# Antibody Fv design against a radical SAM protein

The target is a radical SAM protein from Candidatus Enterovibrio luxaltus, possibly a single domain of it.

Target sequence: MEVKSLTLDKVQAMKEIGVTHPRFGLQTFNQEWRNNFNLTASIEQIKSASKILNDNFDYVSFDILYGMNGQSIEEMEIDLEQVISLNTSNIDIYPIDNVMT

Starting Fv, numbered sequentially along each chain: VH: QVQLVQSGGGLVKPGGSLRLSCAASGFTFSKHWMSWIRQAPGKGLEWVSDIYRGGGSAEYADFVKGRLTISRDNVKNSMYLHMNSLRVEDTAVYYCARSANGFDVWGQGTLVTVSA VL: EIVMTQSPGTLSLSPGETATLSCRASQMVEYNLLAWYQQRRGQAPRLLIYGASIRATDTPDRFRGSGSGTDFILTISRLEPEDFAVYYCQYDPVGQNTFGQGTKLEIK

Predicted complex (target, then binder):
């Protein structure tokens, strides 16, 4: 499921066909890393999409990338803090050599 | 029965402080974002703040950052608005609301009057 | 910084008529995060429409939301006396929540 393609109409349709466990690719909350990977969804879009999914489904999984060349521990901690603040059911953490596009 | 019950308003002088309370019942409070919205007398609705369902983060309108602080207690099913350094322009009815697909549950409002 | 502009400011109609209320956003509305609220005098607002066109629980089917992008319409068919109230549109993203200034629907 991609951030930019989400709408409340699509969420309603997903619920009507019985989707219960959507998975959502956040990747990172760090704008500089988002730019480096050409991740075009903004941080504000990610936060809004995350809320939409959490408001409409009991179980939502978010994907976070780690191990970028030059990523500090502090940057990774910030990403995890942001995901935890969304209070989601699951966080999937992936190394950079397994990048999803 | 889903409801939000507000308390804690009143009259305060400029520079003063207040804490508004919002008690939730009839739904799983900890699964929902919560919000404060205000309405000055004779004016429209103005969003004040959101708090994430876990309580670890919040969002604020630009005009209130630093003076008004939202918090929640998921054990007591309650949300608060901590108001400091109040100004005359903060005079309004303050509503708490459940933030879901829109603000789908509202409290009845609490009047805050800031007057010298 | 998004501005939600409603028109008209006041709309005077009779019961049984159809009201058309407009809401225009200064920027594209992301994810169809557009909601409509009704506020009767002396009461808290209540949610009517979310997602631009989805009726909230207990919203009568005479209330219809439409539009996308920057231009949104609330249509109220077969006006009832209780429909004469103030209506607000809202853009509801995380961190940028903004209401329009309201349209007062008053009895002619």
């Amino acid at each position: 499921m991609e951030v930019k393609s989400l709408t409340l109409d699509k969420v309603q349709a997903m619920k009507e066909i019985g989707v219960t466990h959507p998975r959502f690719g956040l990747q990172t909350f760090n704008q500089e890393w988002r730019n480096n990977f050409n991740l075009t969804a903004s941080i504000e879009q990610i936060k809004s999409a995350s809320k939409i999914l959490n408001d409409n489904f009991d179980y939502v999984s978010f994907d976070i990338l780690y191990g970028m060349n030059g990523q500090s521990i502090e940057e990774m901690e910030i990403d995890l803090e942001q995901v935890i603040s969304l209070n989601t059911s699951n966080i999937d953490i992936y190394p950079i050599d397994n990048v999803m596009t | 029965q889903v409801q939000l019950v507000q308390s804690g308003g009143g009259l305060v002088k400029p520079g003063g402080s207040l804490r508004l309370s919002c008690a939730a019942s009839g739904f799983t409070f900890s699964k929902h974002w919560m919000s404060w919205i205000r309405q000055a007398p004779g004016k429209g609705l103005e969003w004040v703040s959101d708090i994430y369902r876990g309580g670890g983060s919040a969002e604020y309108a630009d005009f209130v950052k630093g003076r008004l602080t939202i918090s929640r207690d998921n054990v007591k099913n309650s949300m608060y608005l901590h108001m400091n350094s109040l100004r005359v322009e903060d005079t309004a009815v303050y509503y708490c609301a459940r933030s879901a697909n829109g603000f789908d549950v509202w409290g009845q409002g609490t009047l805050v009057t800031v007057s010298a | 910084e998004i501005v939600m502009t409603q028109s008209p400011g006041t709309l005077s109609l009779s019961p049984g008529e159809t009201a058309t209320l407009s809401c225009r956003a200064s920027q594209m509305v992301e994810y169809n995060l557009l909601a409509w609220y009704q506020q009767r005098r002396g009461q808290a607002p209540r949610l009517l429409i979310y997602g631009a066109s989805i009726r909230a629980t207990d919203t009568p089917d005479r209330f219809r939301g439409s539009g996308s992008g920057t231009d949104f319409i609330l249509t109220i068919s077969r006006l009832e006396p209780e429909d004469f109230a103030v209506y607000y549109c809202q853009y509801d993203p995380v961190g940028q929540n903004t209401f329009g200034q309201g349209t007062k629907l008053e009895i002619k």

All structures and effects on binding here are computed predictions, not measurements.

## Candidate 1

Versus the baseline, initially the starting Fv, glutamate in place of light-chain Val94 gives a far weaker predicted binder. Valine rests against target Lys47, Ser48 and Lys51, and its backbone hydrogen-bonds to Ser48. The variant cannot be placed reliably, so the need for a compact nonpolar residue here is an inference.

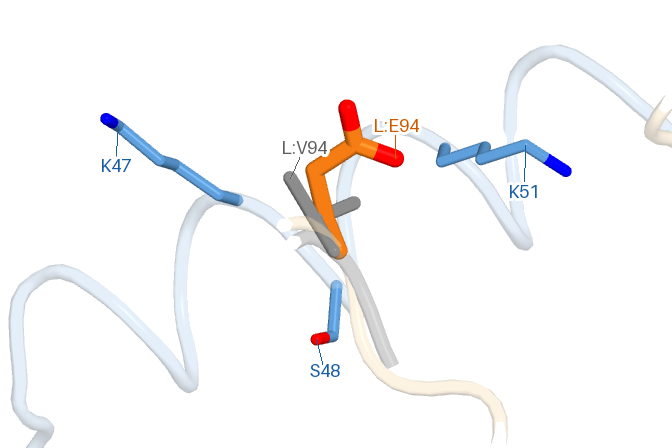
Glutamate (orange) in place of light-chain Val94 (gray), with target Lys47, Ser48 and Lys51 (blue). Each close-up shows one of several predicted models, with close polar atoms joined by dashes; the description keeps to bonds found in a majority of the models.

## Candidate 2

With glutamine in place of heavy-chain Asn101, glutamate in place of light-chain Tyr31 and tyrosine in place of light-chain Gly51, the modelled binder looks worse than the baseline. Asn101 normally hydrogen-bonds to target Asn56, Tyr31 covers a patch including target Leu6 and Ile52, and Gly51 grazes target Leu8. The new pose is uncertain, and no single replacement can be blamed.

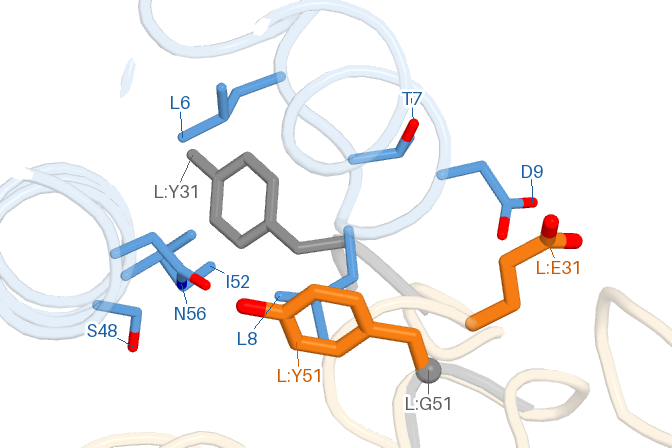
Glutamate and tyrosine in place of light-chain Tyr31 and Gly51, overlaid on the baseline pose near target Leu6, Leu8 and Ile52.

## Candidate 3

All told, glutamine, serine and glycine in place of heavy-chain Arg53, Gly54 and Ala100 leave predicted binding about the same. Gln53 still touches target Asn87 but loses arginine's hydrogen bonds to it and to target Asn54. Ser54 makes no lasting contact, and Gly100 keeps the backbone bond to target Lys51. Light-chain Tyr31 additionally reaches target Ala49. The baseline stays.

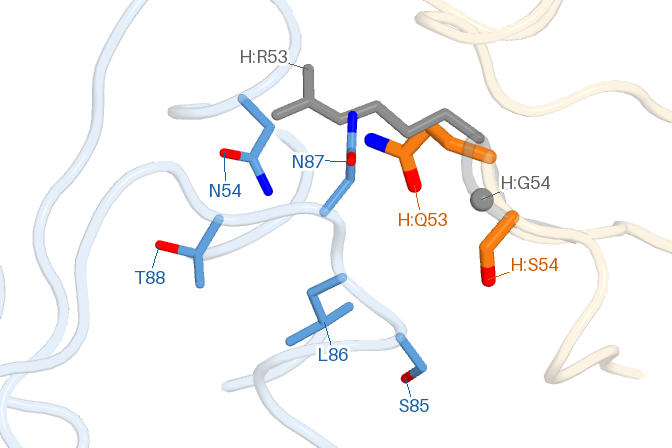
Glutamine and serine in place of heavy-chain Arg53 and Gly54, near target Asn54 and Asn87.

## Candidate 4

The predicted verdict on serine in place of light-chain Tyr50 is essentially unchanged binding. This framework tyrosine only brushes target Leu8 and Gln12, so there is presumably little to lose, and serine still grazes Leu8. The backbone bond to target Lys51 shifts from heavy-chain Ala100 to Ser99. The replacement is not kept.

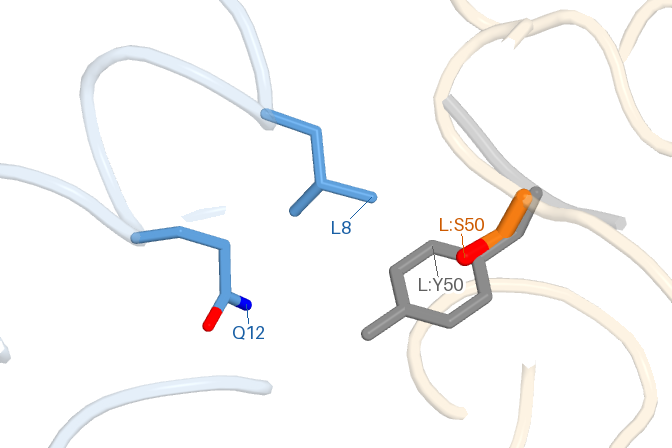
Serine in place of light-chain Tyr50, with target Leu8 and Gln12.

## Candidate 5

Proline in place of heavy-chain Ser99, with asparagine and tryptophan in place of light-chain Tyr31 and Tyr50, is predicted to bind far more weakly than the baseline. No dependable pose emerges. Proline lacks the hydroxyl that bonds to target Lys51, and asparagine lacks tyrosine's broad surface, but their effects cannot be separated from tryptophan's.

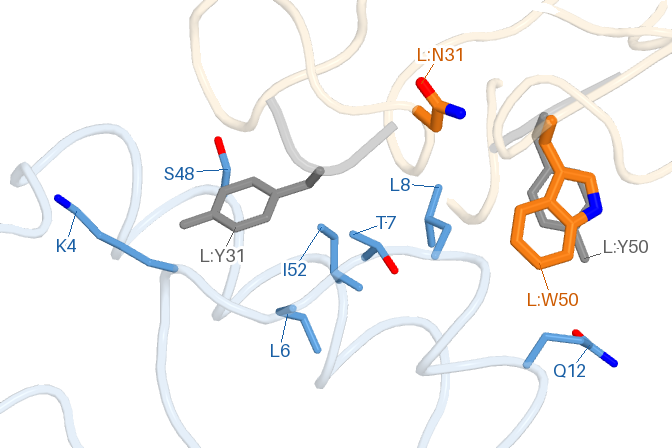
Asparagine and tryptophan in place of light-chain Tyr31 and Tyr50, overlaid on the baseline pose near target Leu6, Leu8 and Ile52.

## Candidate 6

Serine in place of light-chain Tyr31 looks like a worse binder in the prediction. Tyrosine lies against target Val3, Lys4, Leu6, Gln45, Ser48 and Ile52, whereas serine holds none of them and is probably too small and polar for this patch. New bonds from light-chain Asn32 to the target backbone apparently do not compensate.

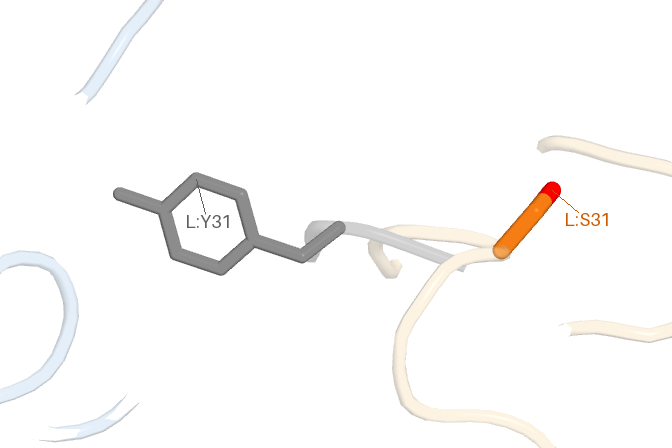
Serine in place of light-chain Tyr31, with the earlier binder overlaid on the new pose.

## Candidate 7

All told, methionine in place of light-chain Tyr31 is predicted to bind more strongly, and it enters the baseline. This CDR-L1 residue gives up hydrogen bonds to the backbone of target Val3 and Gln45 and settles among target Leu6, Gln45, Ser48, Ala49 and Ile52. A flexible hydrophobic fit seems to matter more than those bonds.

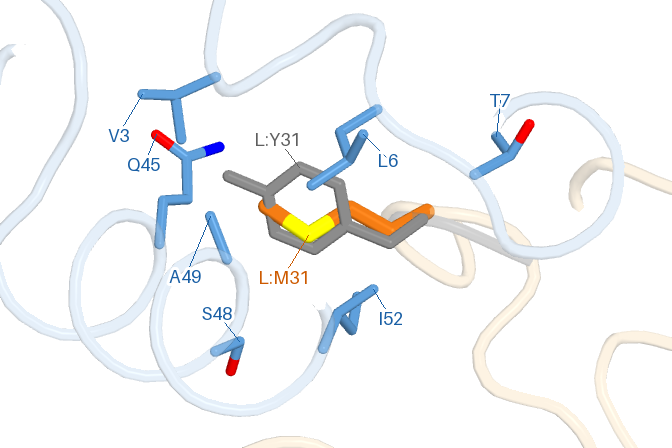
Methionine in place of light-chain Tyr31, with target Leu6, Ala49 and Ile52.

## Candidate 8

The computed verdict on aspartate in place of heavy-chain Glu59 is about the same binding. The shorter acid loses the salt bridge to target Lys47, suggesting that this pair contributes little. Glu59 stays.

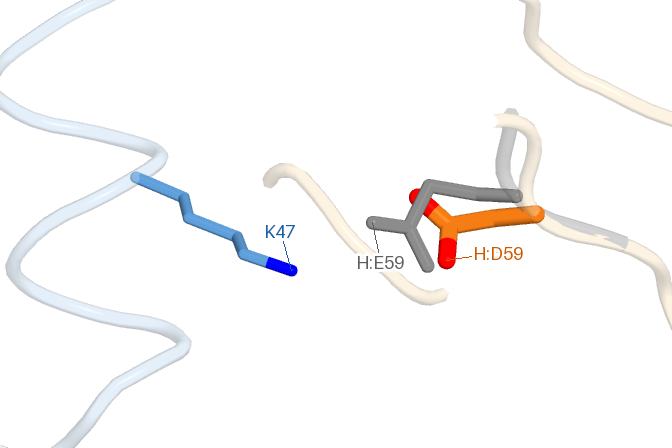
Aspartate in place of heavy-chain Glu59, with target Lys47.

## Candidate 9

Versus the baseline, threonine in place of heavy-chain Ser57 is expected to bind about equally well. The hydrogen bond moves from target Gln82 to Ser85, apparently an even trade. Serine is retained.

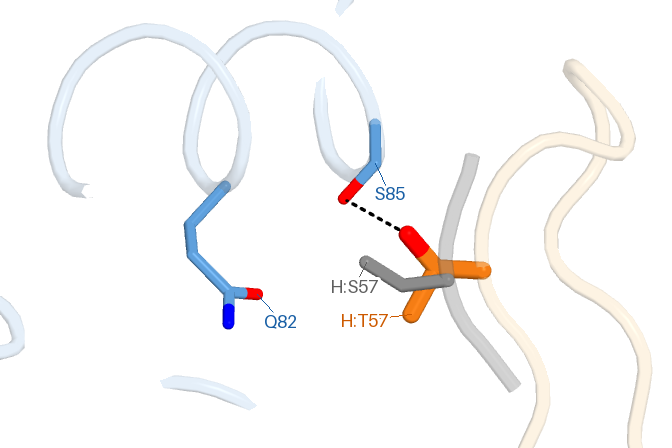
Threonine in place of heavy-chain Ser57, with target Gln82 and Ser85.

## Candidate 10

With asparagine in place of heavy-chain Ser30, and aspartate and glycine in place of light-chain Glu30 and Leu33, modelled binding looks far worse. In the baseline, Ser30 bonds through its backbone to target Asn87, Glu30 bonds to target Gln45, and Leu33 leans on target Ile52. Losing leucine's nonpolar surface may matter, but the variant has no trustworthy pose and the cause is unresolved.

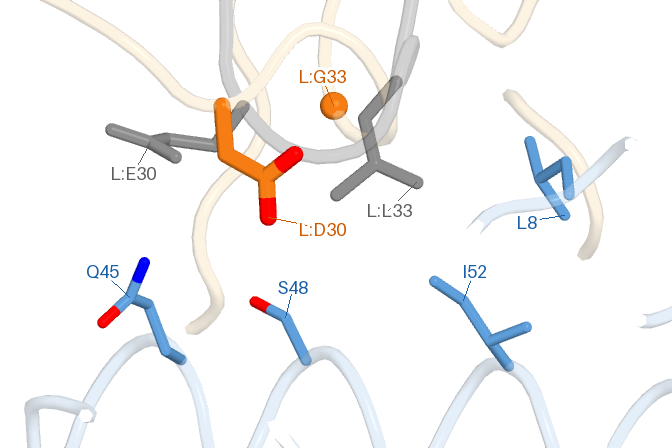
Aspartate and glycine in place of light-chain Glu30 and Leu33, with target Gln45 and Ile52.

## Candidate 11

Overall, proline in place of heavy-chain Arg53 strengthens predicted binding and is carried forward. Arginine bonds to the backbone of target Asn54, Leu86 and Asn87, while proline simply rests against Leu86. The contacts alone do not explain the gain, though proline may stiffen CDR-H2 in a useful shape.

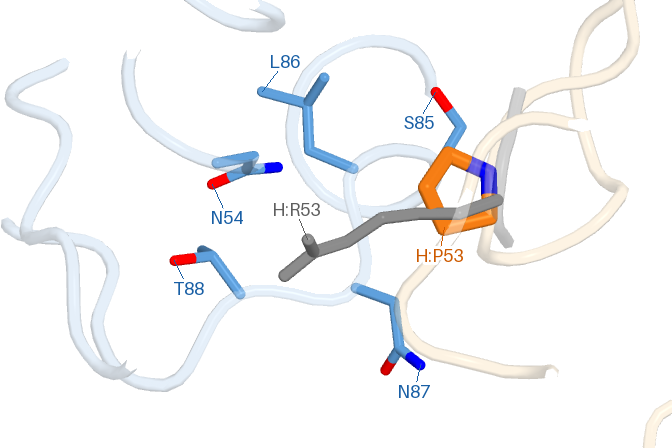
Proline in place of heavy-chain Arg53, with target Asn54, Leu86 and Asn87.

## Candidate 12

The verdict on aspartate in place of heavy-chain Ser99 is little change in predicted binding. Serine hydrogen-bonds to target Lys51, and aspartate offers that lysine a salt bridge and a backbone bond. The cost of stripping water from the charges may cancel the benefit. Ser99 stays.

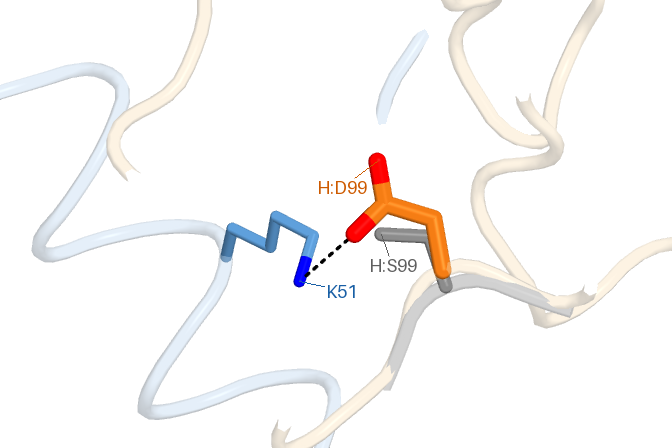
Aspartate in place of heavy-chain Ser99, with target Lys51.

## Candidate 13

Versus the baseline, arginine in place of light-chain Gln96 is predicted to be about as good. Glutamine has no persistent contact, and arginine only skims target Glu44, which light-chain Pro93 now also meets. The opposite charges form no salt bridge, and the baseline stands.

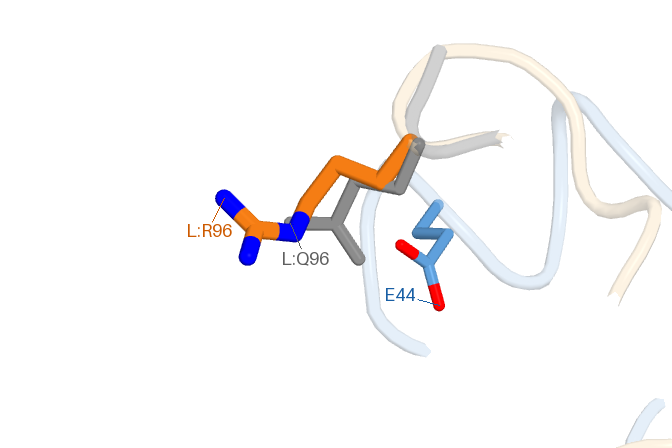
Arginine in place of light-chain Gln96, with target Glu44.

## Candidate 14

Leucine in place of heavy-chain Trp33, with glutamate and tyrosine in place of light-chain Met31 and Pro93, looks like a worse binder as modelled. Leu33 still meets target Lys51, and Tyr93 bonds to the backbone of target Glu44 and Gln45. However, Glu31 leaves the hydrophobic patch for target Thr7, and light-chain Val94 loses its bond to target Ser48. The charge at position 31 is a plausible cause, though it is not tested alone.

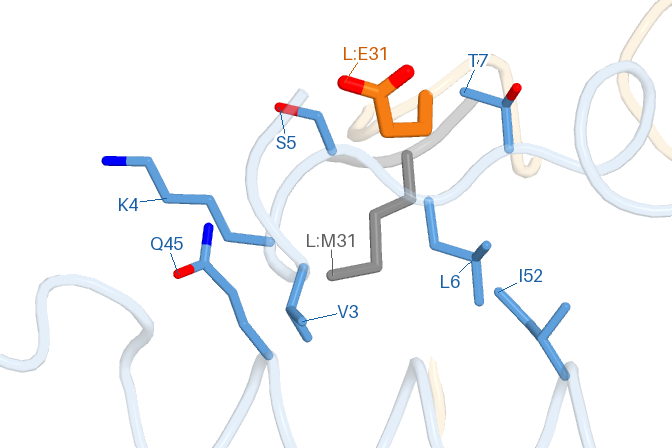
Glutamate in place of light-chain Met31, with target Leu6, Thr7 and Ile52.

## Candidate 15

All told, asparagine in place of heavy-chain Ser57, with glycine and phenylalanine in place of light-chain Ile54 and Pro93, improves predicted binding, and all three join the baseline. Where proline grazes target Ser48, the phenyl ring spreads over Glu44, Gln45 and Ser48. Asn57 bonds to target Gln82, which serine only brushes in the preceding baseline. Gly54 gives up target Leu8, and heavy-chain Tyr52 gains a bond to target Lys47. The credit cannot be divided.

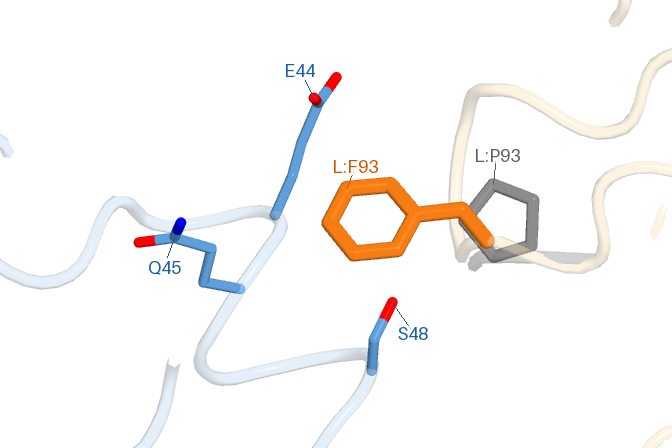
Phenylalanine in place of light-chain Pro93, with target Glu44, Gln45 and Ser48.

## Candidate 16

On this baseline, the predicted verdict on glutamate in place of light-chain Val94 is greatly reduced binding. Glutamate forms a salt bridge with target Lys51 but loses target Ser48. Heavy-chain Ala100 and Asn101 lose their bonds to target Lys51 and Asn56, and light-chain Met31 slips off target Ile52. Accommodating the charge appears to displace the wider interface.

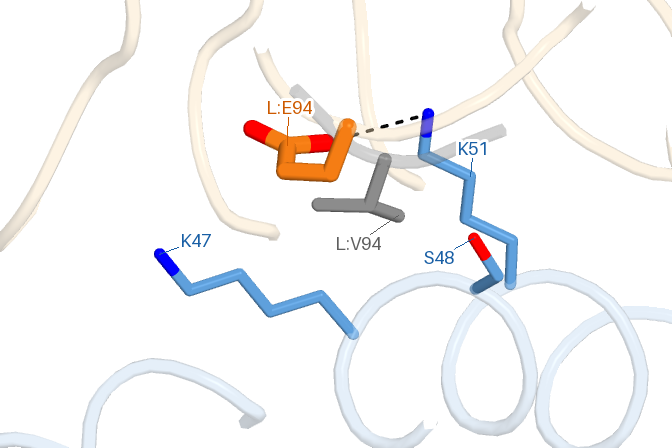
Glutamate in place of light-chain Val94, with target Lys47, Ser48 and Lys51.

## Candidate 17

Versus the baseline, valine in place of heavy-chain Ser30 is expected to bind about as well. The hydrogen bond to target Asn87 survives, presumably because it comes from the binder's backbone. The replacement is not adopted.

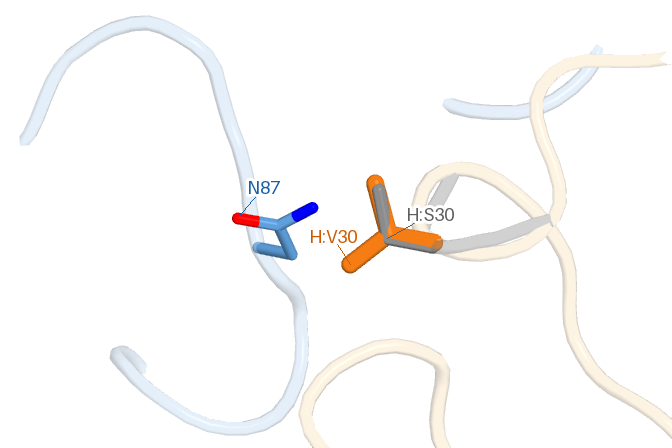
Valine in place of heavy-chain Ser30, with target Asn87.

## The resulting design

The best design is candidate 15, carrying heavy-chain Pro53 and Asn57 and light-chain Met31, Gly54 and Phe93. It is predicted to bind far better than the starting Fv, with moderate confidence in the modelled interface.

Final sequence: VH: QVQLVQSGGGLVKPGGSLRLSCAASGFTFSKHWMSWIRQAPGKGLEWVSDIYPGGGNAEYADFVKGRLTISRDNVKNSMYLHMNSLRVEDTAVYYCARSANGFDVWGQGTLVTVSA VL: EIVMTQSPGTLSLSPGETATLSCRASQMVEMNLLAWYQQRRGQAPRLLIYGASGRATDTPDRFRGSGSGTDFILTISRLEPEDFAVYYCQYDFVGQNTFGQGTKLEIK

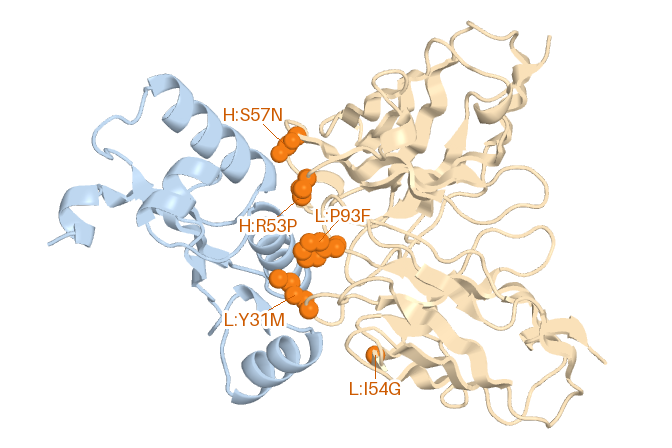
The whole final complex, with the target pale blue, the binder pale orange and the side chains that differ from the start as orange spheres.

## What this target wants from a binder

The predictions favor nonpolar light-chain residues along the target helix from Glu44 to Ile52. Light-chain position 31 does best with methionine, which fills the patch around target Val3, Leu6, Ala49 and Ile52. Position 94 suits a compact valine beside target Lys47, Ser48 and Lys51. Phenylalanine at 93 and leucine at 33 extend this cover, although their evidence comes only from combined replacements.

On the heavy chain, the predictions favor proline at 53 against target Leu86, with Tyr52 alongside. Trp33, Ser99 and the backbone of Ala100 engage target Lys51, while Asn57 and Asn101 supply hydrogen bonds. Heavy-chain positions 30, 57, 59 and 99 each tolerate a single replacement with little predicted effect.

The predictions argue against glutamate at light-chain 94 and serine at light-chain 31, and less directly against other polar residues at 31. They also give no reason to chase salt bridges: adding one to target Lys51 or removing the one to Lys47 changes little from the heavy chain, and gaining one at the expense of light-chain Val94 is costly.